# Side-chain chemistry at a minibinder interface with a DUF4878 domain-containing protein

The site considered here on a DUF4878 domain-containing protein mixes aromatic and aliphatic side chains with amides and charges of both signs. A binder must cover the nonpolar surface while leaving the neighboring polar groups either hydrated or suitably paired.

Target sequence: MKKQLLFTTLLFITFFSFSQSAPKESAELFFKEFKEKGSSTAIDNLYKPNKWISKNSDAIIQLKSQIAGLNEDFVGKLYGHELMFEKKLADSYILLSYMVKYDRQPIRFTFQFYKPNDEWVIYSFKYDGNIDEEVEESAKLYNFRL

Starting minibinder, 81 residues: SELADRIRARAREAPRYQPYIDAFDQLLGREGGDEPFDPDDPYEVDLLLRAVEAMARSPGGEDDPDVQRLLAEAEELERRQ

Backbone model:
Amino acid sequence: MKKQLLFTTLLFITFFSFSQSAPKESAELFFKEFKEKGSSTAIDNLYKPNKWISKNSDAIIQLKSQIAGLNEDFVGKLYGHELMFEKKLADSYILLSYMVKYDRQPIRFTFQFYKPNDEWVIYSFKYDGNIDEEVEESAKLYNFRL
Amino acid sequence: SELADRIRARAREAPRYQPYIDAFDQLLGREGGDEPFDPDDPYEVDLLLRAVEAMARSPGGEDDPDVQRLLAEAEELERRQ
Repeated sequence: MKKQLLFTTLLFITFFSFSQSAPKESAELFFKEFKEKGSSTAIDNLYKPNKWISKNSDAIIQLKSQIAGLNEDFVGKLYGHELMFEKKLADSYILLSYMVKYDRQPIRFTFQFYKPNDEWVIYSFKYDGNIDEEVEESAKLYNFRL
Repeated sequence: SELADRIRARAREAPRYQPYIDAFDQLLGREGGDEPFDPDDPYEVDLLLRAVEAMARSPGGEDDPDVQRLLAEAEELERRQ
């Protein structure tokens, strides 16, 4: 009976921790898999919880092609990433904007997560080179809030 | 503009090049390459050159005379910046 209670308690703790950290931990797992397993695998695993977005859809196929082009010849060596900006809308939507540090230039990776019920799922992932837009928007928000 | 369209056309003919053009178009902030390429913008010219260089270094690209011609033209465009 005591061993079963400890097993049950450990299971609860593990399940709660996973659920509580889904958006940022999902993004961190994406970056780990992106570096270690390749972009195609990282995208598939990122989108797997979203049953409405097939890995065979034109959108996912196009995204995989776009991100496969971010290789060492095109953007240089990948050094790491840093969270630049986080925006929550109510308790059900979060945008995470990351600076991905390539040797030739920074690239912005933007994750948008949605919680329609109890679980966070990826809604949108994209990248662009528009780091300067992120700086300009942050400066505007800082000035207006003062 | 004509050079970017020729590079896009080469990638459509040879799918192995498509990721580099898709990355190029995505970094320009454009979907599918519908936006004009600005040959007077040094950043956009640099992106174009990176795409053609990546094509040229990819398997089969070093021996592709069309890619080698496009590379020479992209390098000339960059020199004029």

All structures and outcomes below are computed predictions, and none has been checked by experiment.

In the starting model, binder helix 2 lies along target S65, Q66, A68, G69, N71 and F74 and reaches strand residues I107, Y127 and D128. Helix 3 faces target D73, F74, R104 and Q105. Each trial mutates the current lead, initially the starting design, and is compared with it.

## Helix 2 and the target strands

Trial 1 combines F24Y and L27F in helix 2 with A51Y in helix 3. Binder L27 rests against target F74, I107, Y127 and D128, while binder F24 and A51 only graze F74. Predicted affinity is greatly diminished, and the mutations are dropped. No reliable pose emerges. Three enlarged side chains may crowd target F74, but their effects cannot be separated.

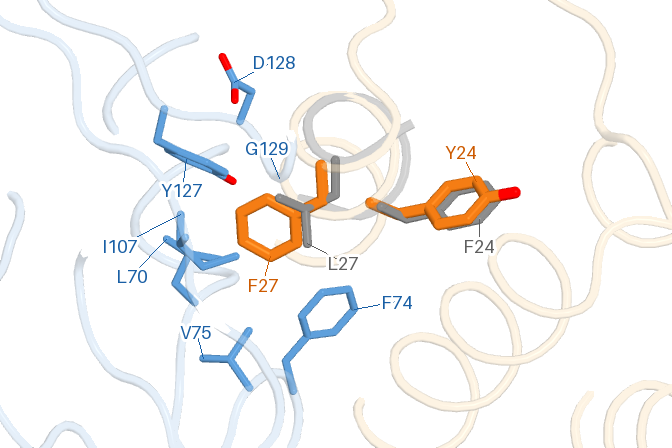
L27F and F24Y overlaid on the earlier design's pose near target F74, I107 and Y127, with old side chains gray, new ones orange and target residues blue. In every panel, a dashed line is a polar contact in that particular model; the description keeps to bonds found in a majority of the models.

Trial 2 introduces Q26P in helix 2 and A54P in helix 3. Binder Q26 packs against target Q66 and Y127, hydrogen bonding to Q66 and the Y127 backbone; binder A54 has no persistent contact. This variant is predicted to bind far worse and is set aside. Its placement is uncertain. Proline lacks a backbone amide hydrogen and could distort either helix.

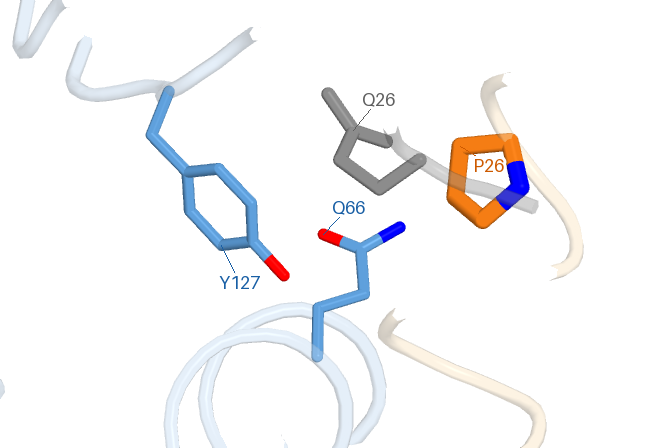
Q26P overlaid on the earlier pose, with target Q66 and Y127.

Trial 3 pairs Q26G with L27I, changing both the glutamine that bonds to target Q66 and Y127 and the leucine that spans F74 and the strands. The outcome is a predicted gain in binding, and this variant becomes the current lead. G26 only brushes the target, while I27 packs against target L70, F74 and I107 and makes a main-chain hydrogen bond with the G129 backbone. Binder Y43 loses its packing on target Q105, and binder R57 its salt bridge to D73. Removing the glutamine side chain may let the branched isoleucine settle closer, although neither mutation is tested alone.

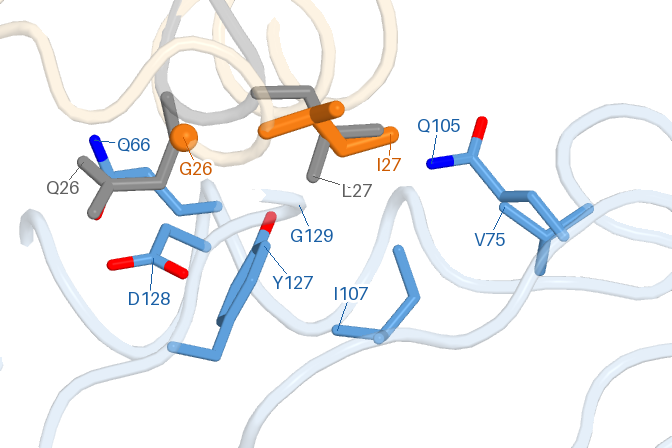
Q26G and L27I, with target Q66, I107, Y127 and G129.

## The helix faces around target G69, F74 and R104

Trial 4 makes A23I, at a helix 2 alanine lying against target G69 and F74. With A23I, the modelled complex seems more loosely bound, so alanine stays. No dependable arrangement is found. Target G69 has no side chain, and the close approach it allows probably suits a methyl group better than a branched chain.

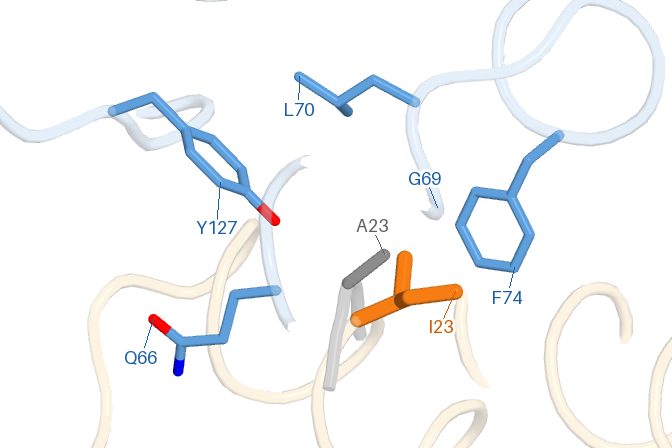
A23I, with target G69, L70 and F74.

Trial 5 makes R50K in helix 3. Binder R50 hydrogen bonds to target Q105 and contacts F74 and R104, placing positive charges close together. Predicted affinity is essentially retained, and the current lead stands. K50 keeps the packing without the hydrogen bond, while binder L47 gains contact with target F74, and A54 with D73 and F74. These changes may offset one another, and lysine is still a cation beside R104.

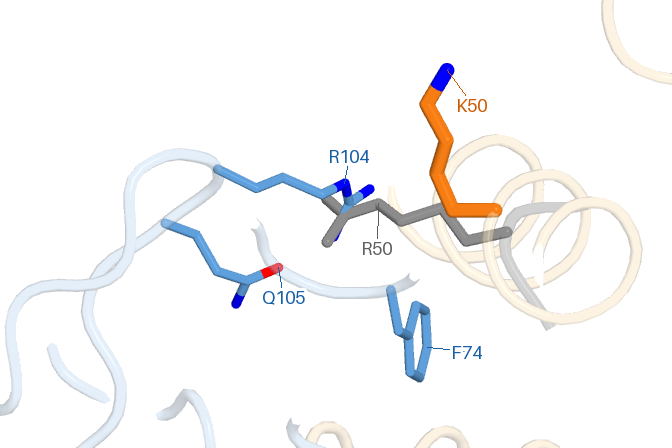
R50K, with target F74, R104 and Q105.

Trial 6 combines P19Q, D22E and A51I. In helix 2, P19 touches target A68, and D22 hydrogen bonds to S65 while contacting S65 and Q66. In helix 3, A51 now rests on target F74. The variant is predicted to bind much worse and is discarded. It has no trustworthy pose. All three replacements are larger, and any could disturb a close fit.

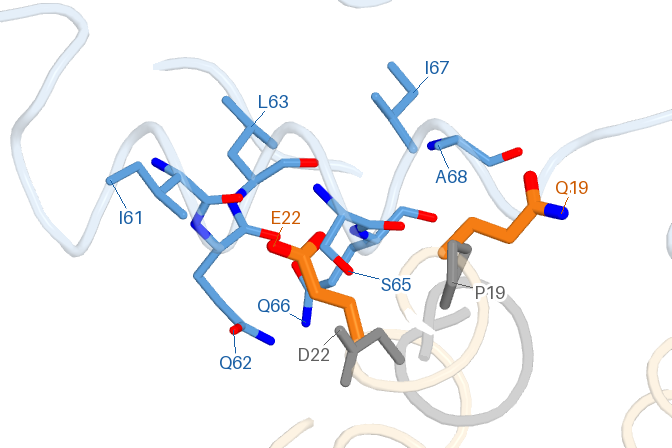
D22E and P19Q overlaid on the earlier pose, with target S65, Q66 and A68.

Trial 7 makes L28T, at a helix 2 leucine that just reaches target N130. The outcome is a predicted loss of binding, and leucine is kept. T28 has no lasting target contact, and binder P19 loses its packing against A68. Threonine is smaller and less favorable in helices, so it may alter how helix 2 sits.

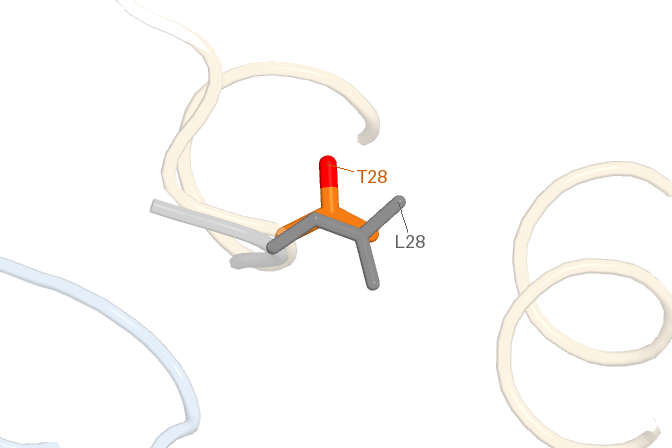
L28T, with no target residue close enough to be drawn.

Trial 8 combines Q18R with A23I. Binder Q18 skims target S65, and A23 lies against G69 and F74. With this pair, the modelled complex seems less tightly bound, and neither mutation is kept. The pose is unresolved. The result resembles A23I alone, suggesting that arginine does not compensate for crowding at position 23.

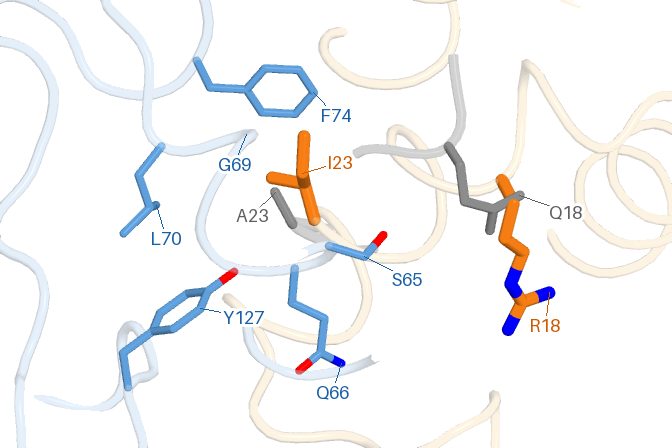
A23I and Q18R, with target S65, G69 and F74.

Trial 9 introduces E31P in a loop, together with L49A and R50D in helix 3. Neither E31 nor L49 steadily contacts the target, whereas R50 touches target F74, bonds to Q105 and sits beside the like charge of R104. Predicted affinity improves, and all three mutations enter the current lead.

D50 still contacts F74 and now forms a salt bridge with R104. Binder D46 also gains a bridge to R104, while L47 and A54 gain packing on target F74 and D73, respectively. P31 merely grazes target Q66, and A49 makes no steady contact. Replacing repulsion with attraction is the likeliest explanation, consistent with the neutral result for R50K, but the trial does not isolate R50D.

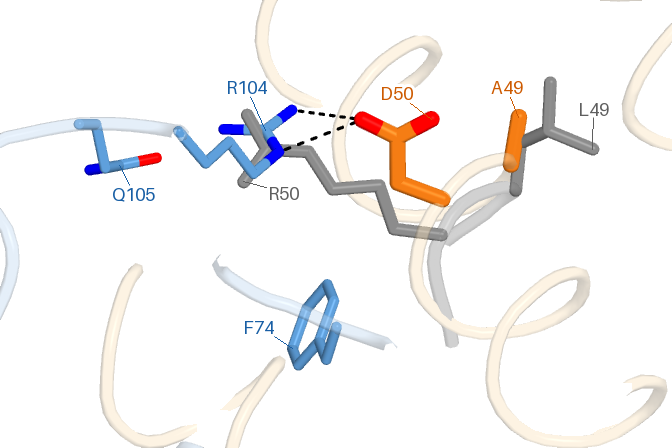
R50D and L49A, with target F74, R104 and Q105.

## The nonpolar patch and target N71

Trial 10 pairs I27L with E73L. Binder I27 contacts target L70, F74 and I107 and bonds to the G129 backbone; binder E73, in helix 4, has no regular target contact. This variant is predicted to bind far worse and is not retained. It cannot be placed with confidence. Leucine is accommodated in the starting design, so any preference for isoleucine may depend on later changes such as G26. E73L could also contribute.

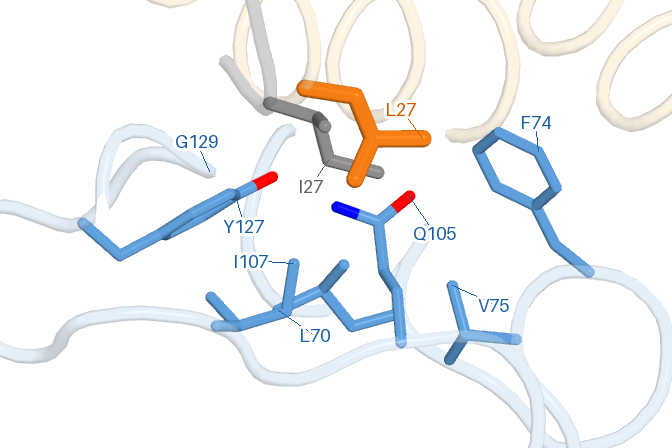
I27L overlaid on the earlier pose, with target L70, F74, I107 and G129.

Trial 11 makes L47F, at a helix 3 leucine packed against target F74. The outcome is a large predicted loss of binding, and leucine remains. The new contacts cannot be assigned. A rigid ring may not fit the space that leucine fills, even though both are hydrophobic.

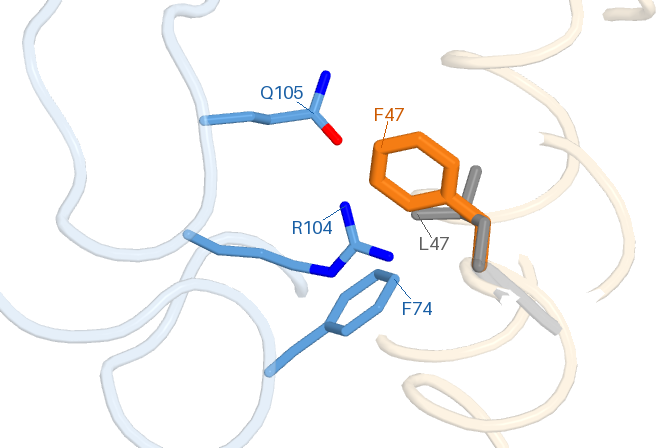
L47F overlaid on the earlier pose, with target F74, R104 and Q105.

Trial 12 makes Y20E in helix 2. The tyrosine hydrogen bonds to target N71 and lies against N71 and F74. With Y20E, the modelled complex seems far more loosely bound, and the mutation is rejected. No clear binding mode remains. Glutamate can accept hydrogen bonds, but it lacks the ring's packing surface and may be repelled by target D73.

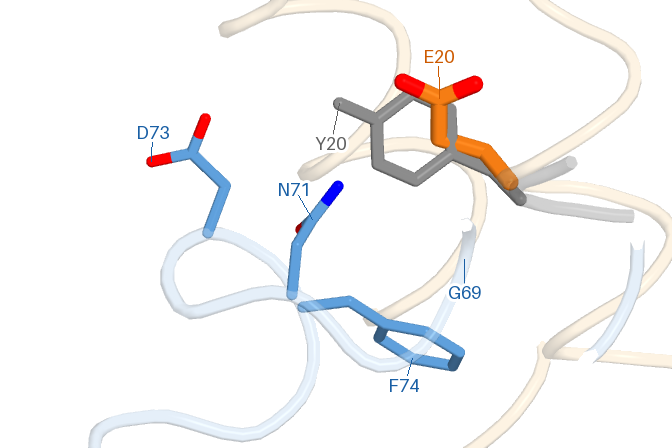
Y20E overlaid on the earlier pose, with target N71, D73 and F74.

Trial 13 makes L47Y, again replacing the helix 3 leucine that meets target F74. Predicted affinity is sharply diminished, leaving the current lead unchanged. The geometry is uncertain, but the shared result with phenylalanine suggests that aromatic bulk fits poorly here, with or without a hydroxyl.

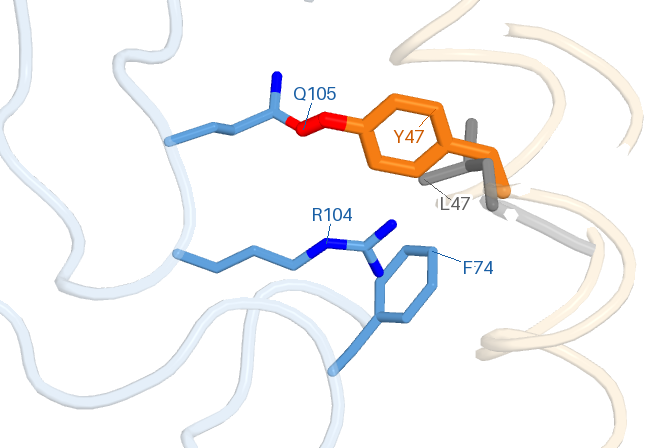
L47Y, with target F74, R104 and Q105.

Trial 14 combines I27Y and L47M. Both original residues contact target F74, and I27 also meets L70, I107 and G129. The variant is predicted to bind much worse and is dropped. No credible pose is obtained. Tyrosine may overfill position 27, or flexible methionine may reproduce leucine's shape poorly; the trial cannot distinguish these possibilities.

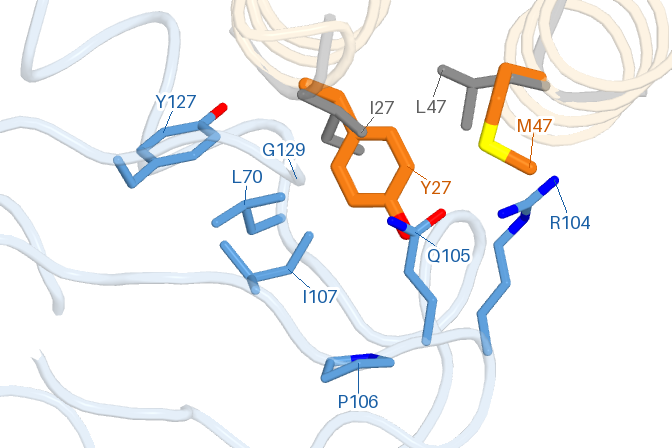
I27Y and L47M overlaid on the earlier pose, with target L70, R104, I107 and Y127.

## The interface rim and its surroundings

Trial 15 pairs P19T with A51S, at residues resting on target A68 and F74, respectively. The outcome is no real change in predicted binding, and the current lead is kept. T19 lightly touches target S65, A68 and G69, while S51 preserves the F74 contact. Serine is probably small enough to occupy alanine's place.

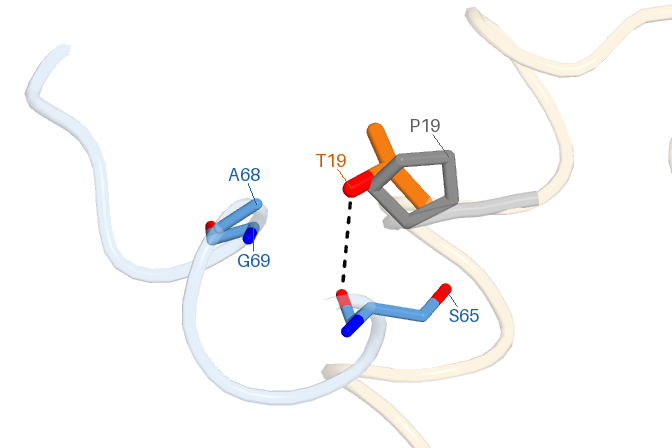
P19T, with target S65, A68 and G69.

Trial 16 combines F24M, D50N and A51R. Binder F24 grazes target F74, D50 and A51 pack against it, and D50 also pairs with R104. With these mutations, the modelled complex seems much more loosely bound, and none is carried forward. The interface is undefined. Asparagine removes the charge needed for the salt bridge, arginine adds bulk and positive charge, and methionine may alter the binder's own packing. Any of these could matter.

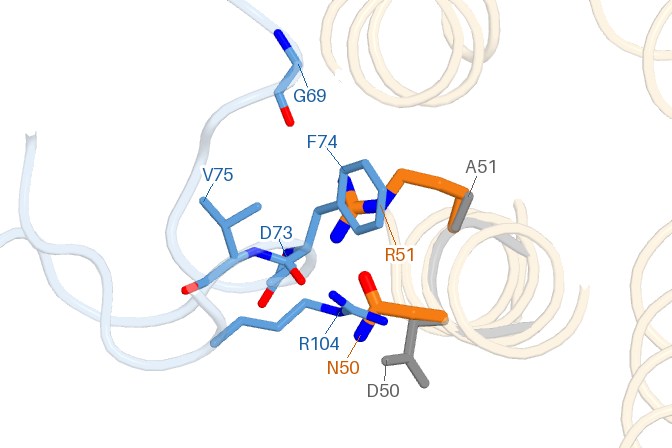
D50N and A51R overlaid on the earlier pose, with target D73, F74 and R104.

Trial 17 makes E78R, reversing the charge of a helix 4 residue with no sustained target contact. Predicted affinity improves, and the variant becomes the current lead. R78 has no sustained contact either, so the contacts do not explain the gain.

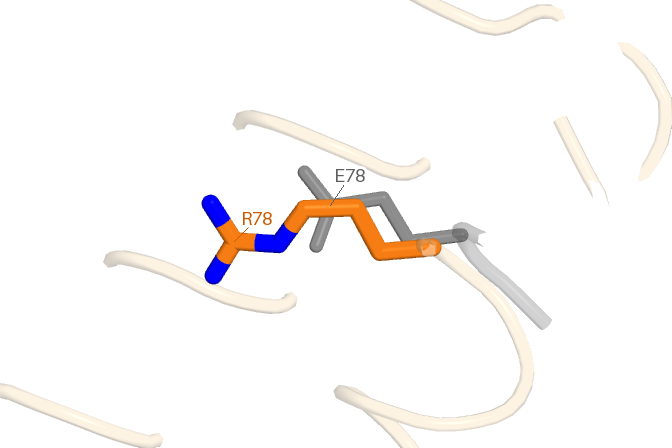
E78R, with no target residue near enough to be shown.

Trial 18 makes D22S, at the helix 2 aspartate that hydrogen bonds to target S65 and contacts S65 and Q66. The variant is predicted to bind far worse, and aspartate is retained. No reliable complex is available to inspect. Serine is shorter and uncharged, and may be unable to maintain the bond to S65.

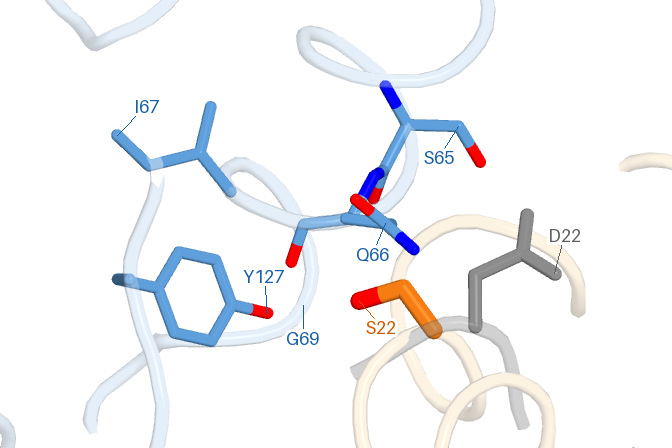
D22S overlaid on the earlier pose, with target S65, Q66 and G69.

## The interface as a whole

The best design comes from trial 17 and carries Q26G, L27I, E31P, L49A, R50D and E78R. It is predicted to bind far better than the starting design, with a confidently modelled interface.

Final sequence: SELADRIRARAREAPRYQPYIDAFDGILGRPGGDEPFDPDDPYEVDLLADAVEAMARSPGGEDDPDVQRLLAEAEELRRRQ

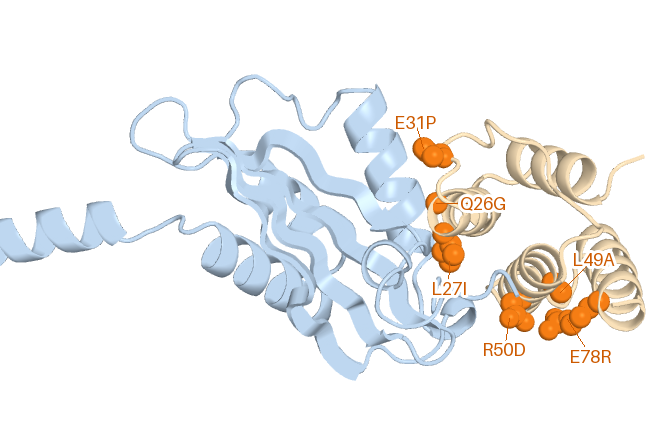
The whole final complex, with the target pale blue, the binder pale orange and side chains that differ from the start as orange spheres.

The predictions favor a closely fitted nonpolar surround for target F74. On the binder, this means isoleucine at 27, accompanied by glycine at 26, leucine at 47, and tyrosine at 20, which also bonds to target N71. Small side chains complete the fit: alanine at 23 and 54, and alanine or serine at 51.

Around this center, the favored design places binder D22 against target S65 and the carboxylates of D46 and D50 against target R104. Binder Y43 and R57 add hydrogen bonds to target Q105 and the D73 backbone. Leucine at 28 and arginine at 78 are also favored, despite little or no direct contact.

Single mutations argue against aromatic rings at 47, branched bulk at 23, glutamate at 20 and serine at 22. Less directly, combined mutations caution against aromatics at 27, large residues at 51, prolines at 26 or 54, and positive charge facing target R104. Overall, the predictions favor matching shape around F74 and charge at R104 over adding hydrophobic bulk.